# A nanobody against a bacterial ChrR-like cupin

The binder covered a surface of this cupin domain-containing protein made of strands, loops and a helical stretch, where hydrophobic side chains lie among polar and charged ones. All structures and outcomes here came from computational prediction, and real binding may differ.

Target: MSDSQSESRPRVSYVHAGEKPFVDVKAQMQGDRRISVWLKMMNLTPERAFFHTRYDPGLVLQRHSHHSHHYVFVIRGDVRFDGEHCRAGSLIELPEGASFGPIVVGESGAETIEVYFGDCRPIPADLQEWEAIKQERGITELPNPELDVPDWFGERTD

Starting nanobody: EVQLQESGGGLVQAGGSLRLSCAASGRISSDYYMGWFRQAPGKEREFVAEITLSTGSTYYADSVKGRFTISRDNAKNTVYLQMNSLKPEDTAVYYCAALAYGFLTKDYWGQGTQVTVSS

Predicted starting complex, target first:
Amino acid sequence: MSDSQSESRPRVSYVHAGEKPFVDVKAQMQGDRRISVWLKMMNLTPERAFFHTRYDPGLVLQRHSHHSHHYVFVIRGDVRFDGEHCRAGSLIELPEGASFGPIVVGESGAETIEVYFGDCRPIPADLQEWEAIKQERGITELPNPELDVPDWFGERTD
Amino acid sequence: EVQLQESGGGLVQAGGSLRLSCAASGRISSDYYMGWFRQAPGKEREFVAEITLSTGSTYYADSVKGRFTISRDNAKNTVYLQMNSLKPEDTAVYYCAALAYGFLTKDYWGQGTQVTVSS
Repeated sequence: MSDSQSESRPRVSYVHAGEKPFVDVKAQMQGDRRISVWLKMMNLTPERAFFHTRYDPGLVLQRHSHHSHHYVFVIRGDVRFDGEHCRAGSLIELPEGASFGPIVVGESGAETIEVYFGDCRPIPADLQEWEAIKQERGITELPNPELDVPDWFGERTD
Repeated sequence: EVQLQESGGGLVQAGGSLRLSCAASGRISSDYYMGWFRQAPGKEREFVAEITLSTGSTYYADSVKGRFTISRDNAKNTVYLQMNSLKPEDTAVYYCAALAYGFLTKDYWGQGTQVTVSS
């Protein structure tokens, strides 16, 4: 029997902007351009994720869902989610299991705050659609850059 | 943790054939791609072939089209690369990979198997 949880107190914690780097987490070629998604992982646990995300200009991502409810708030630039044009100040609420995309980032790129209430990993929703988009737009996905993340991060325990 | 193990490499004369196998130690989600990359000494790792696990679609680098065929066992977890009409330029370490291409999603790589094509 563990007594530590019964005596734990809620604690405030802080992560300041300079403490976490932007990390290249996905890259692809779109024509001759290398295009990346960059994450500042402000919080990452099995229960929650909080990211400051930077999308390179013109990025296209496939339709996908997540096993968690999450929010995306656009803080700079613009992005289209399922064709809906979301500029700075837009909030997108994505219920668990909701499929959305393709995602198309504006010519100036975009930055977002993304908050996940659970597993943050994307689940492809329509790979046939994505294969067609890659062919039509000249997209070649690159193997993901190596990430320094907790051991549990790469696995799902459904 | 899923591990990938390549086999079937070796020494072969130009014009010959080899079949590489890649076995996964556990289940790989159907939304992954499995495939082969290769790296010759002093060169960057380059794409060779891949198969989409959910759709069965295949894709090949231009340098191997018509000579190499990727396939998988319907039972699961193993992919094959049939390499025909081998050339000395195909000499490399061949790596199996299981790739999601989705950000924040773990990719898996084998340790590699040497293929040497002698003239």

Numbering is sequential along each chain, not by an antibody scheme. Each step altered the nanobody and was compared with the best design so far. Substituted residues are the nanobody's, and their contact partners are the target's.

## CDR3 and its neighbours

The first step was Tyr33Arg + Gly102Leu + Phe103Gln. In CDR1, Tyr33 had hydrogen-bonded to target Glu131 and Lys134. In CDR3, Gly102 had made a backbone hydrogen bond to Asn144, and Phe103 had rested against Val25, Lys26 and Leu39. The combination was predicted to be beneficial and was kept. In a shifted pose, Arg33 formed a salt bridge with Glu141, and Gln103 lay against Val25 and Pro122. Leu102 retained the backbone bond and reached Gln62, His64 and Pro122 through Pro124. Charge pairing and added packing may both have helped.

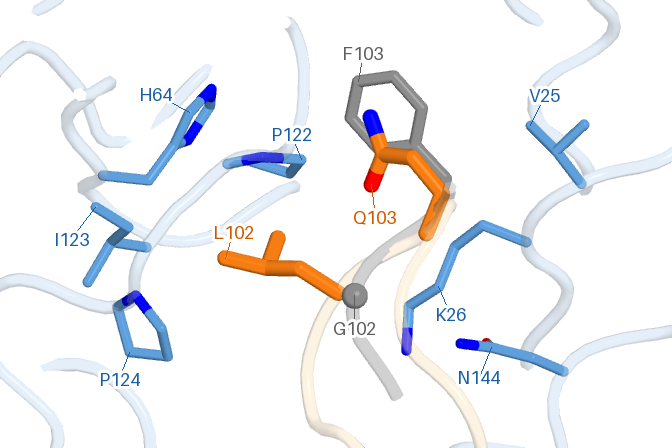
Gly102Leu + Phe103Gln near target Val25, His64, Pro122 and Asn144, with old side chains gray, new ones orange and target residues blue. Throughout, dashed lines are the polar contacts of just the one model drawn; some don't hold up in repeat predictions, and the text doesn't count them.

Tyr101Ser replaced a ring that lay against target Leu127 and Trp130 and hydrogen-bonded to Glu131, while its backbone bonded to Lys26 and Gln62. The model found the variant more likely to bind, and it was carried forward. Ser101 bonded to Gln62 through both backbone and side chain, and binder Asp31 gained a salt bridge with target Arg156. A small polar residue may have let the loops settle better.

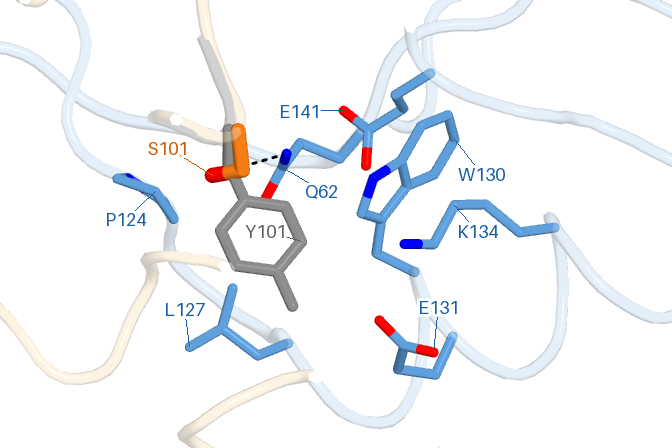
Tyr101Ser with target Gln62, Leu127, Trp130 and Glu131.

Ser54Arg + Ala100Gly changed a CDR2 serine touching target Leu127 and a CDR3 alanine that only grazed Asn144. The pair was predicted to be harmful. Both positions kept their partners, but the pose moved and binder Asp31 and Thr105 lost hold of target Arg156, a possible cause.

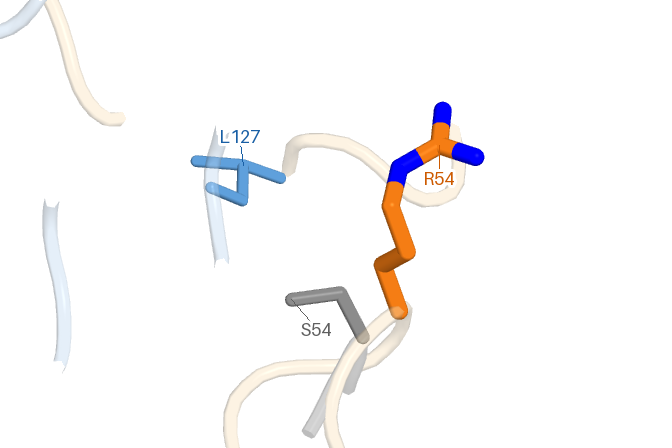
Ser54Arg beside target Leu127.

Next came Ser101Lys + Gln103Arg + Leu104Asn. Ser101 had bonded to target Gln62, Gln103 had touched Val25 and Pro122, and Leu104 had nestled among Leu39, Phe51, Pro122 and Phe153. The predicted effect was strongly deleterious, and the model could not place the nanobody reliably. Putting a polar amide in that hydrophobic patch may have been costly, as may the long cationic side chains.

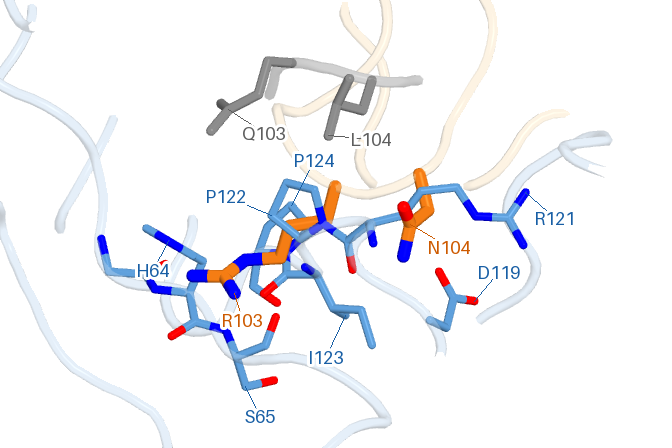
Leu104Asn + Gln103Arg, laid onto the earlier design's pose, near target His64, Arg121 and Pro122.

## The helical stretch and the Glu141 region

Thr55His + Ala100Gly altered a CDR2 threonine lying against target Gln128 and Glu131, and again the alanine near Asn144. By the model, binding became less likely. His55 touched Leu127 and Gln128 and left Glu131. Both steps containing Gly100 fared worse, so extra CDR3 flexibility was a suspect, though never tested alone.

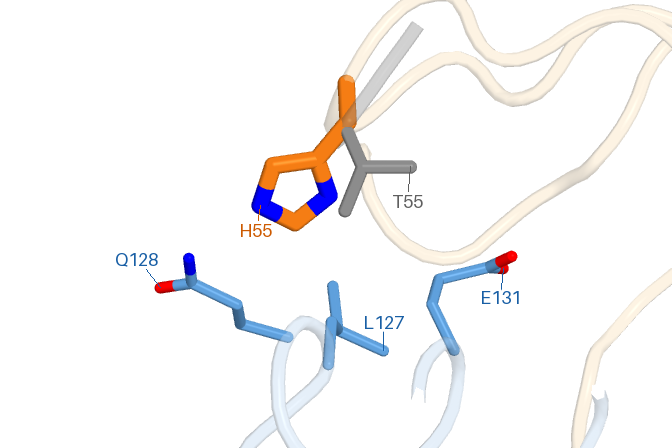
Thr55His with target Leu127, Gln128 and Glu131.

Arg33Phe + Leu104Met replaced the salt-bridge partner of target Glu141 and the leucine in the Leu39 and Phe51 patch. This was predicted to be very harmful, leaving no dependable binding pose. Phenylalanine cannot form a salt bridge, and flexible methionine may have fitted the patch less well.

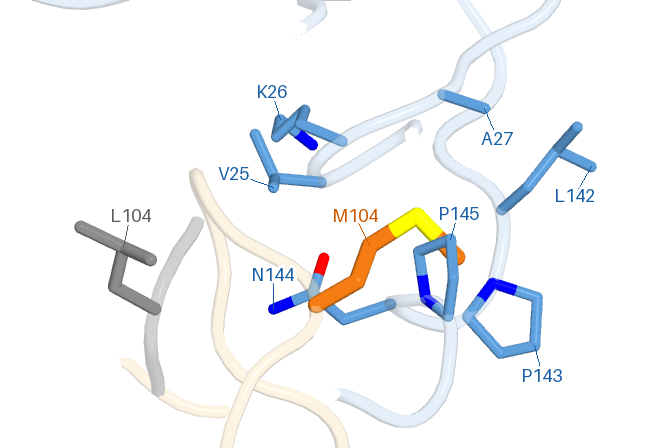
Leu104Met, laid onto the earlier design's pose, near target Val25, Lys26 and Asn144.

In Ser30Glu + Arg33Ile + Thr52Leu, the outgoing residues had respectively brushed target Leu127, paired with Glu141 and hydrogen-bonded to Glu131. The model rated this variant far less likely to bind and left its placement uncertain. Hydrophobic side chains facing these glutamates would probably deprive them of polar partners.

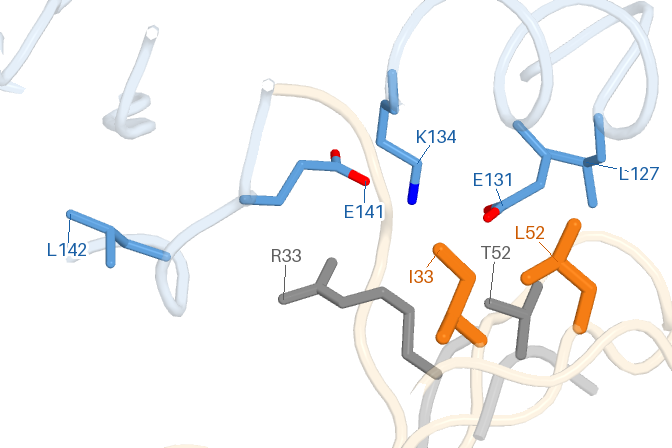
Arg33Ile + Thr52Leu with target Glu131, Lys134 and Glu141.

Ser30Pro + Arg33Lys + Asp107Gly changed the same two CDR1 positions and a CDR3 aspartate bonded to the backbone of target Asn144. The set was predicted to be highly deleterious. Pro30 still brushed Leu127, Lys33 scarcely reached Glu141, and Gly107 had no consistent contact. Positive charge alone may not replace arginine's reach, but the lost Asn144 bond or a stiffer CDR1 could also explain the result.

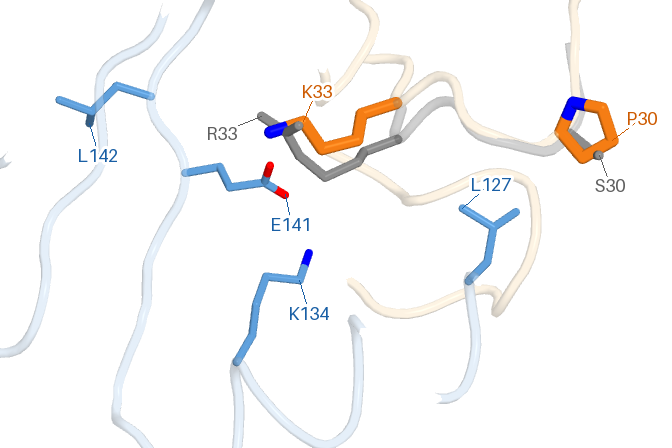
Arg33Lys + Ser30Pro with target Leu127, Lys134 and Glu141.

## CDR2 and the edges of CDR3

Ser54Phe alone enlarged the residue touching target Leu127. It was predicted to be neutral and was not kept. The ring also touched only Leu127, apparently adding little.

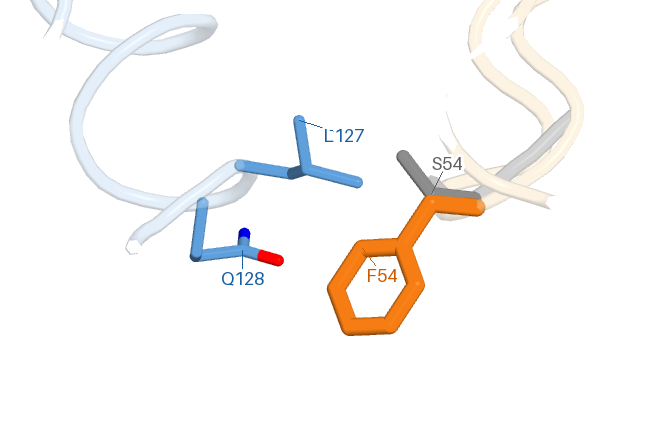
Ser54Phe with target Leu127 and Gln128.

Ser54Phe + Thr55Ser also trimmed the threonine lying against target Gln128 and Glu131. Together they were predicted to be helpful, and both were carried forward. Phe54 now covered Leu127 and Gln128, while Ser55 barely met Glu131. Since Phe54 alone had been neutral, removing the neighbouring methyl group may have made room for the ring against the helix.

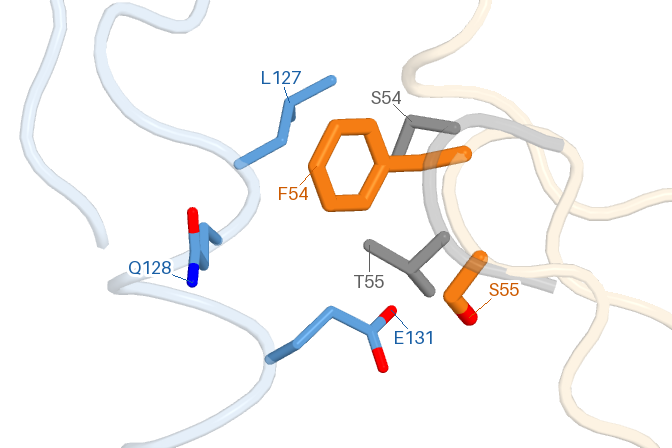
Ser54Phe + Thr55Ser with target Leu127, Gln128 and Glu131.

Tyr59Ser + Leu99Arg replaced a CDR2 tyrosine skimming target Glu131 and Gln135 and a CDR3 leucine resting on Pro143. In the model, binding became much less likely. Ser59 made no lasting contact, while Arg99 stayed on Pro143. The contacts changed too little to explain this, although a charge beside the nonpolar proline may have been unfavorable.

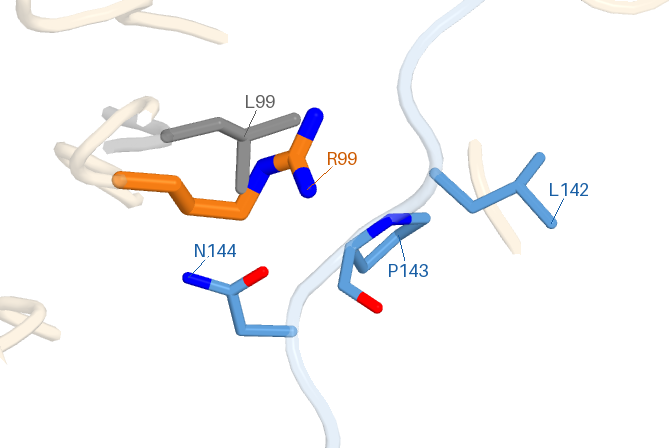
Leu99Arg with target Leu142, Pro143 and Asn144.

Phe54Leu exchanged the ring on target Leu127 and Gln128 for an aliphatic side chain. It was predicted to be deleterious. Leu54 reached only Leu127, suggesting that the ring's broader coverage mattered alongside Ser55.

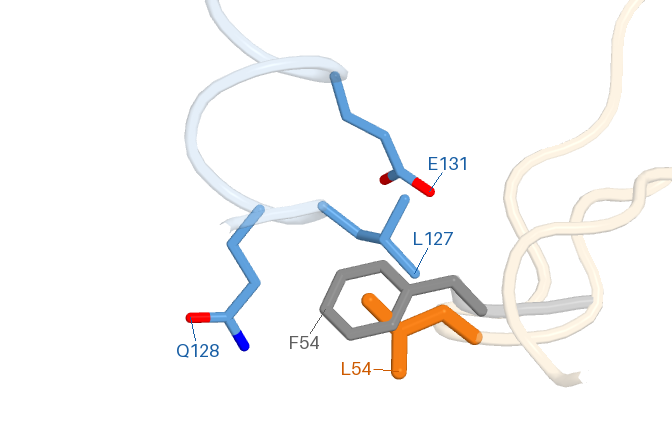
Phe54Leu with target Leu127, Gln128 and Glu131.

## The CDR3 tip and CDR1

Ser101Asp + Leu102Gly changed the serine bonded to target Gln62 and the leucine spanning Gln62, His64, Pro122 and Pro124. The prediction was that this would be severely harmful. Asp101 left Gln62 and sat near the like-charged Glu141, while Gly102 kept only the backbone bond to Asn144. Repulsion and lost packing were both plausible causes.

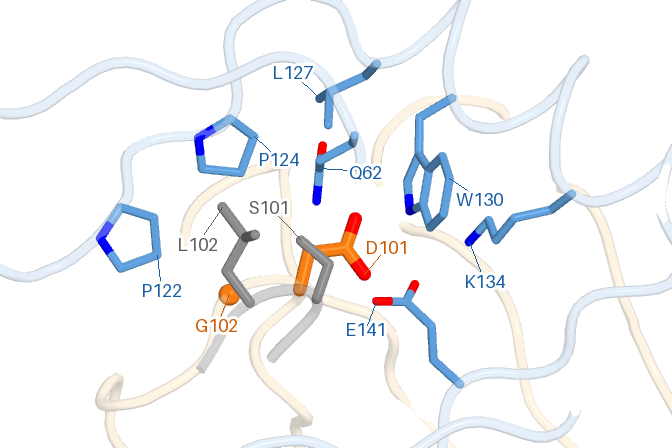
Ser101Asp + Leu102Gly with target Gln62, Pro122, Pro124 and Glu141.

Ser29Pro + Leu102Gln + Leu104Phe altered a CDR1 serine at the fringe of target Arg156 and Asp158, the same Leu102, and the leucine against Leu39, Phe51 and Phe153. The model judged the variant less likely to bind. Pro29 grazed only Asp158, and Gln102 lost Gln62 and His64. Phe104 additionally reached Cys120, Arg121 and Leu147, but this wider contact either did not help or was outweighed.

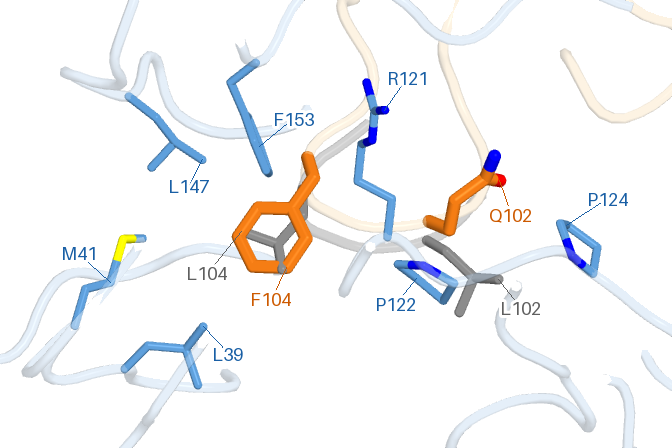
Leu104Phe + Leu102Gln with target Leu39, Pro122, Leu147 and Phe153.

Ser30Asp + Thr105Val changed the serine brushing target Leu127 and a CDR3 threonine that touched Arg156 and bonded to Asn144 through its backbone. The pair was predicted to be harmless, with no gain, and was set aside. Asp30 stayed peripheral. Val105 lost Arg156 but kept the backbone bond, probably the more important interaction.

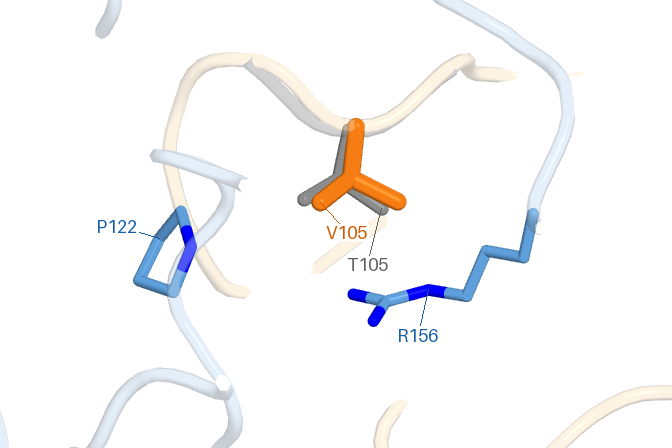
Thr105Val with target Pro122 and Arg156.

Tyr32Glu replaced a CDR1 tyrosine in faint contact with target Arg156. Its predicted effect was harmful. Glu32 found no stable partner, binder Ser101 lost its side-chain bond to Gln62, and binder Arg33 approached the like-charged target Lys26. The tyrosine may have been supporting the loops.

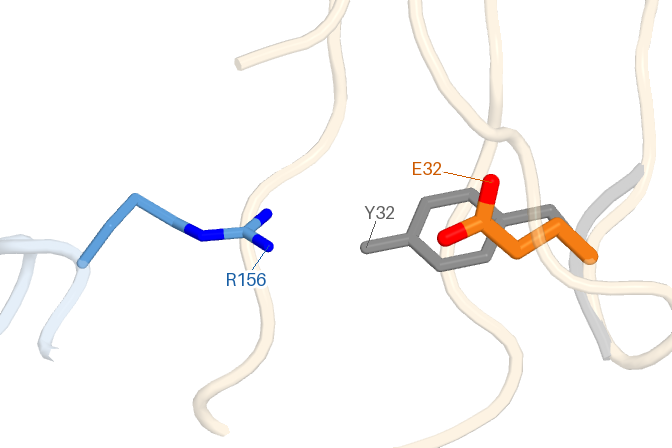
Tyr32Glu near target Arg156.

Ser30Asp was then tried alone, at the position brushing target Leu127. It was predicted to be neutral and was not adopted. Asp30 made the same faint contact, consistent with a site at the interface rim.

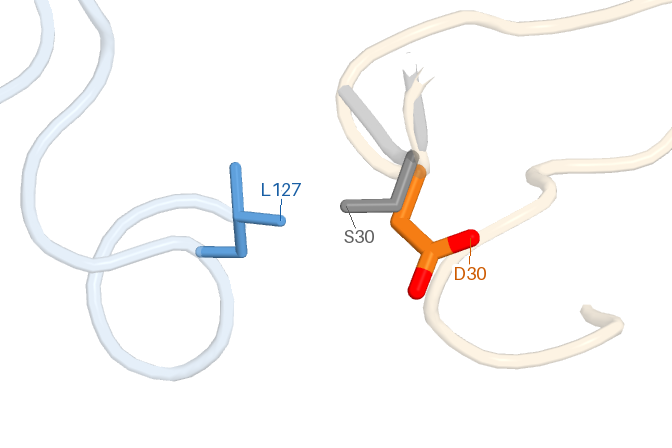
Ser30Asp near target Leu127.

## The whole interface

The best design carried Tyr33Arg + Ser54Phe + Thr55Ser + Tyr101Ser + Gly102Leu + Phe103Gln. By the model, it was far more likely to bind than the starting nanobody, and its interface was confidently predicted.

Final nanobody: EVQLQESGGGLVQAGGSLRLSCAASGRISSDYRMGWFRQAPGKEREFVAEITLFSGSTYYADSVKGRFTISRDNAKNTVYLQMNSLKPEDTAVYYCAALASLQLTKDYWGQGTQVTVSS

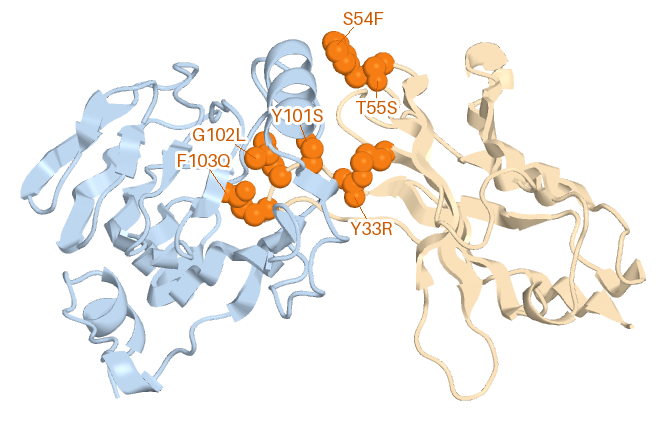
The final complex, with the target pale blue, the nanobody pale orange and side chains that differ from the start as orange spheres.

The predictions favored a CDR3 with small, polar Ser101 bonding to target Gln62, Leu102 against His64, Pro122 and Pro124, and Leu104 in the patch of Leu39, Phe51 and Phe153. Binder positions 102, 105 and 107 hydrogen-bonded to target Asn144, while binder Phe37, Leu99 and Trp109 packed around target Pro143. Outside CDR3, they favored Arg33 paired with target Glu141, Asp31 with Arg156, and aromatic Phe54 over Leu127 and Gln128 with small Ser55 beside it. Aspartate at 30 was tolerated, alone or with valine at 105.

The predictions disfavored Tyr32Glu and Phe54Leu individually. They also went against variants that replaced Arg33, Leu102, Leu104 or Asp107, put a charge at 99 or 101, or placed glycine at 100, although those substitutions were only tested in combinations.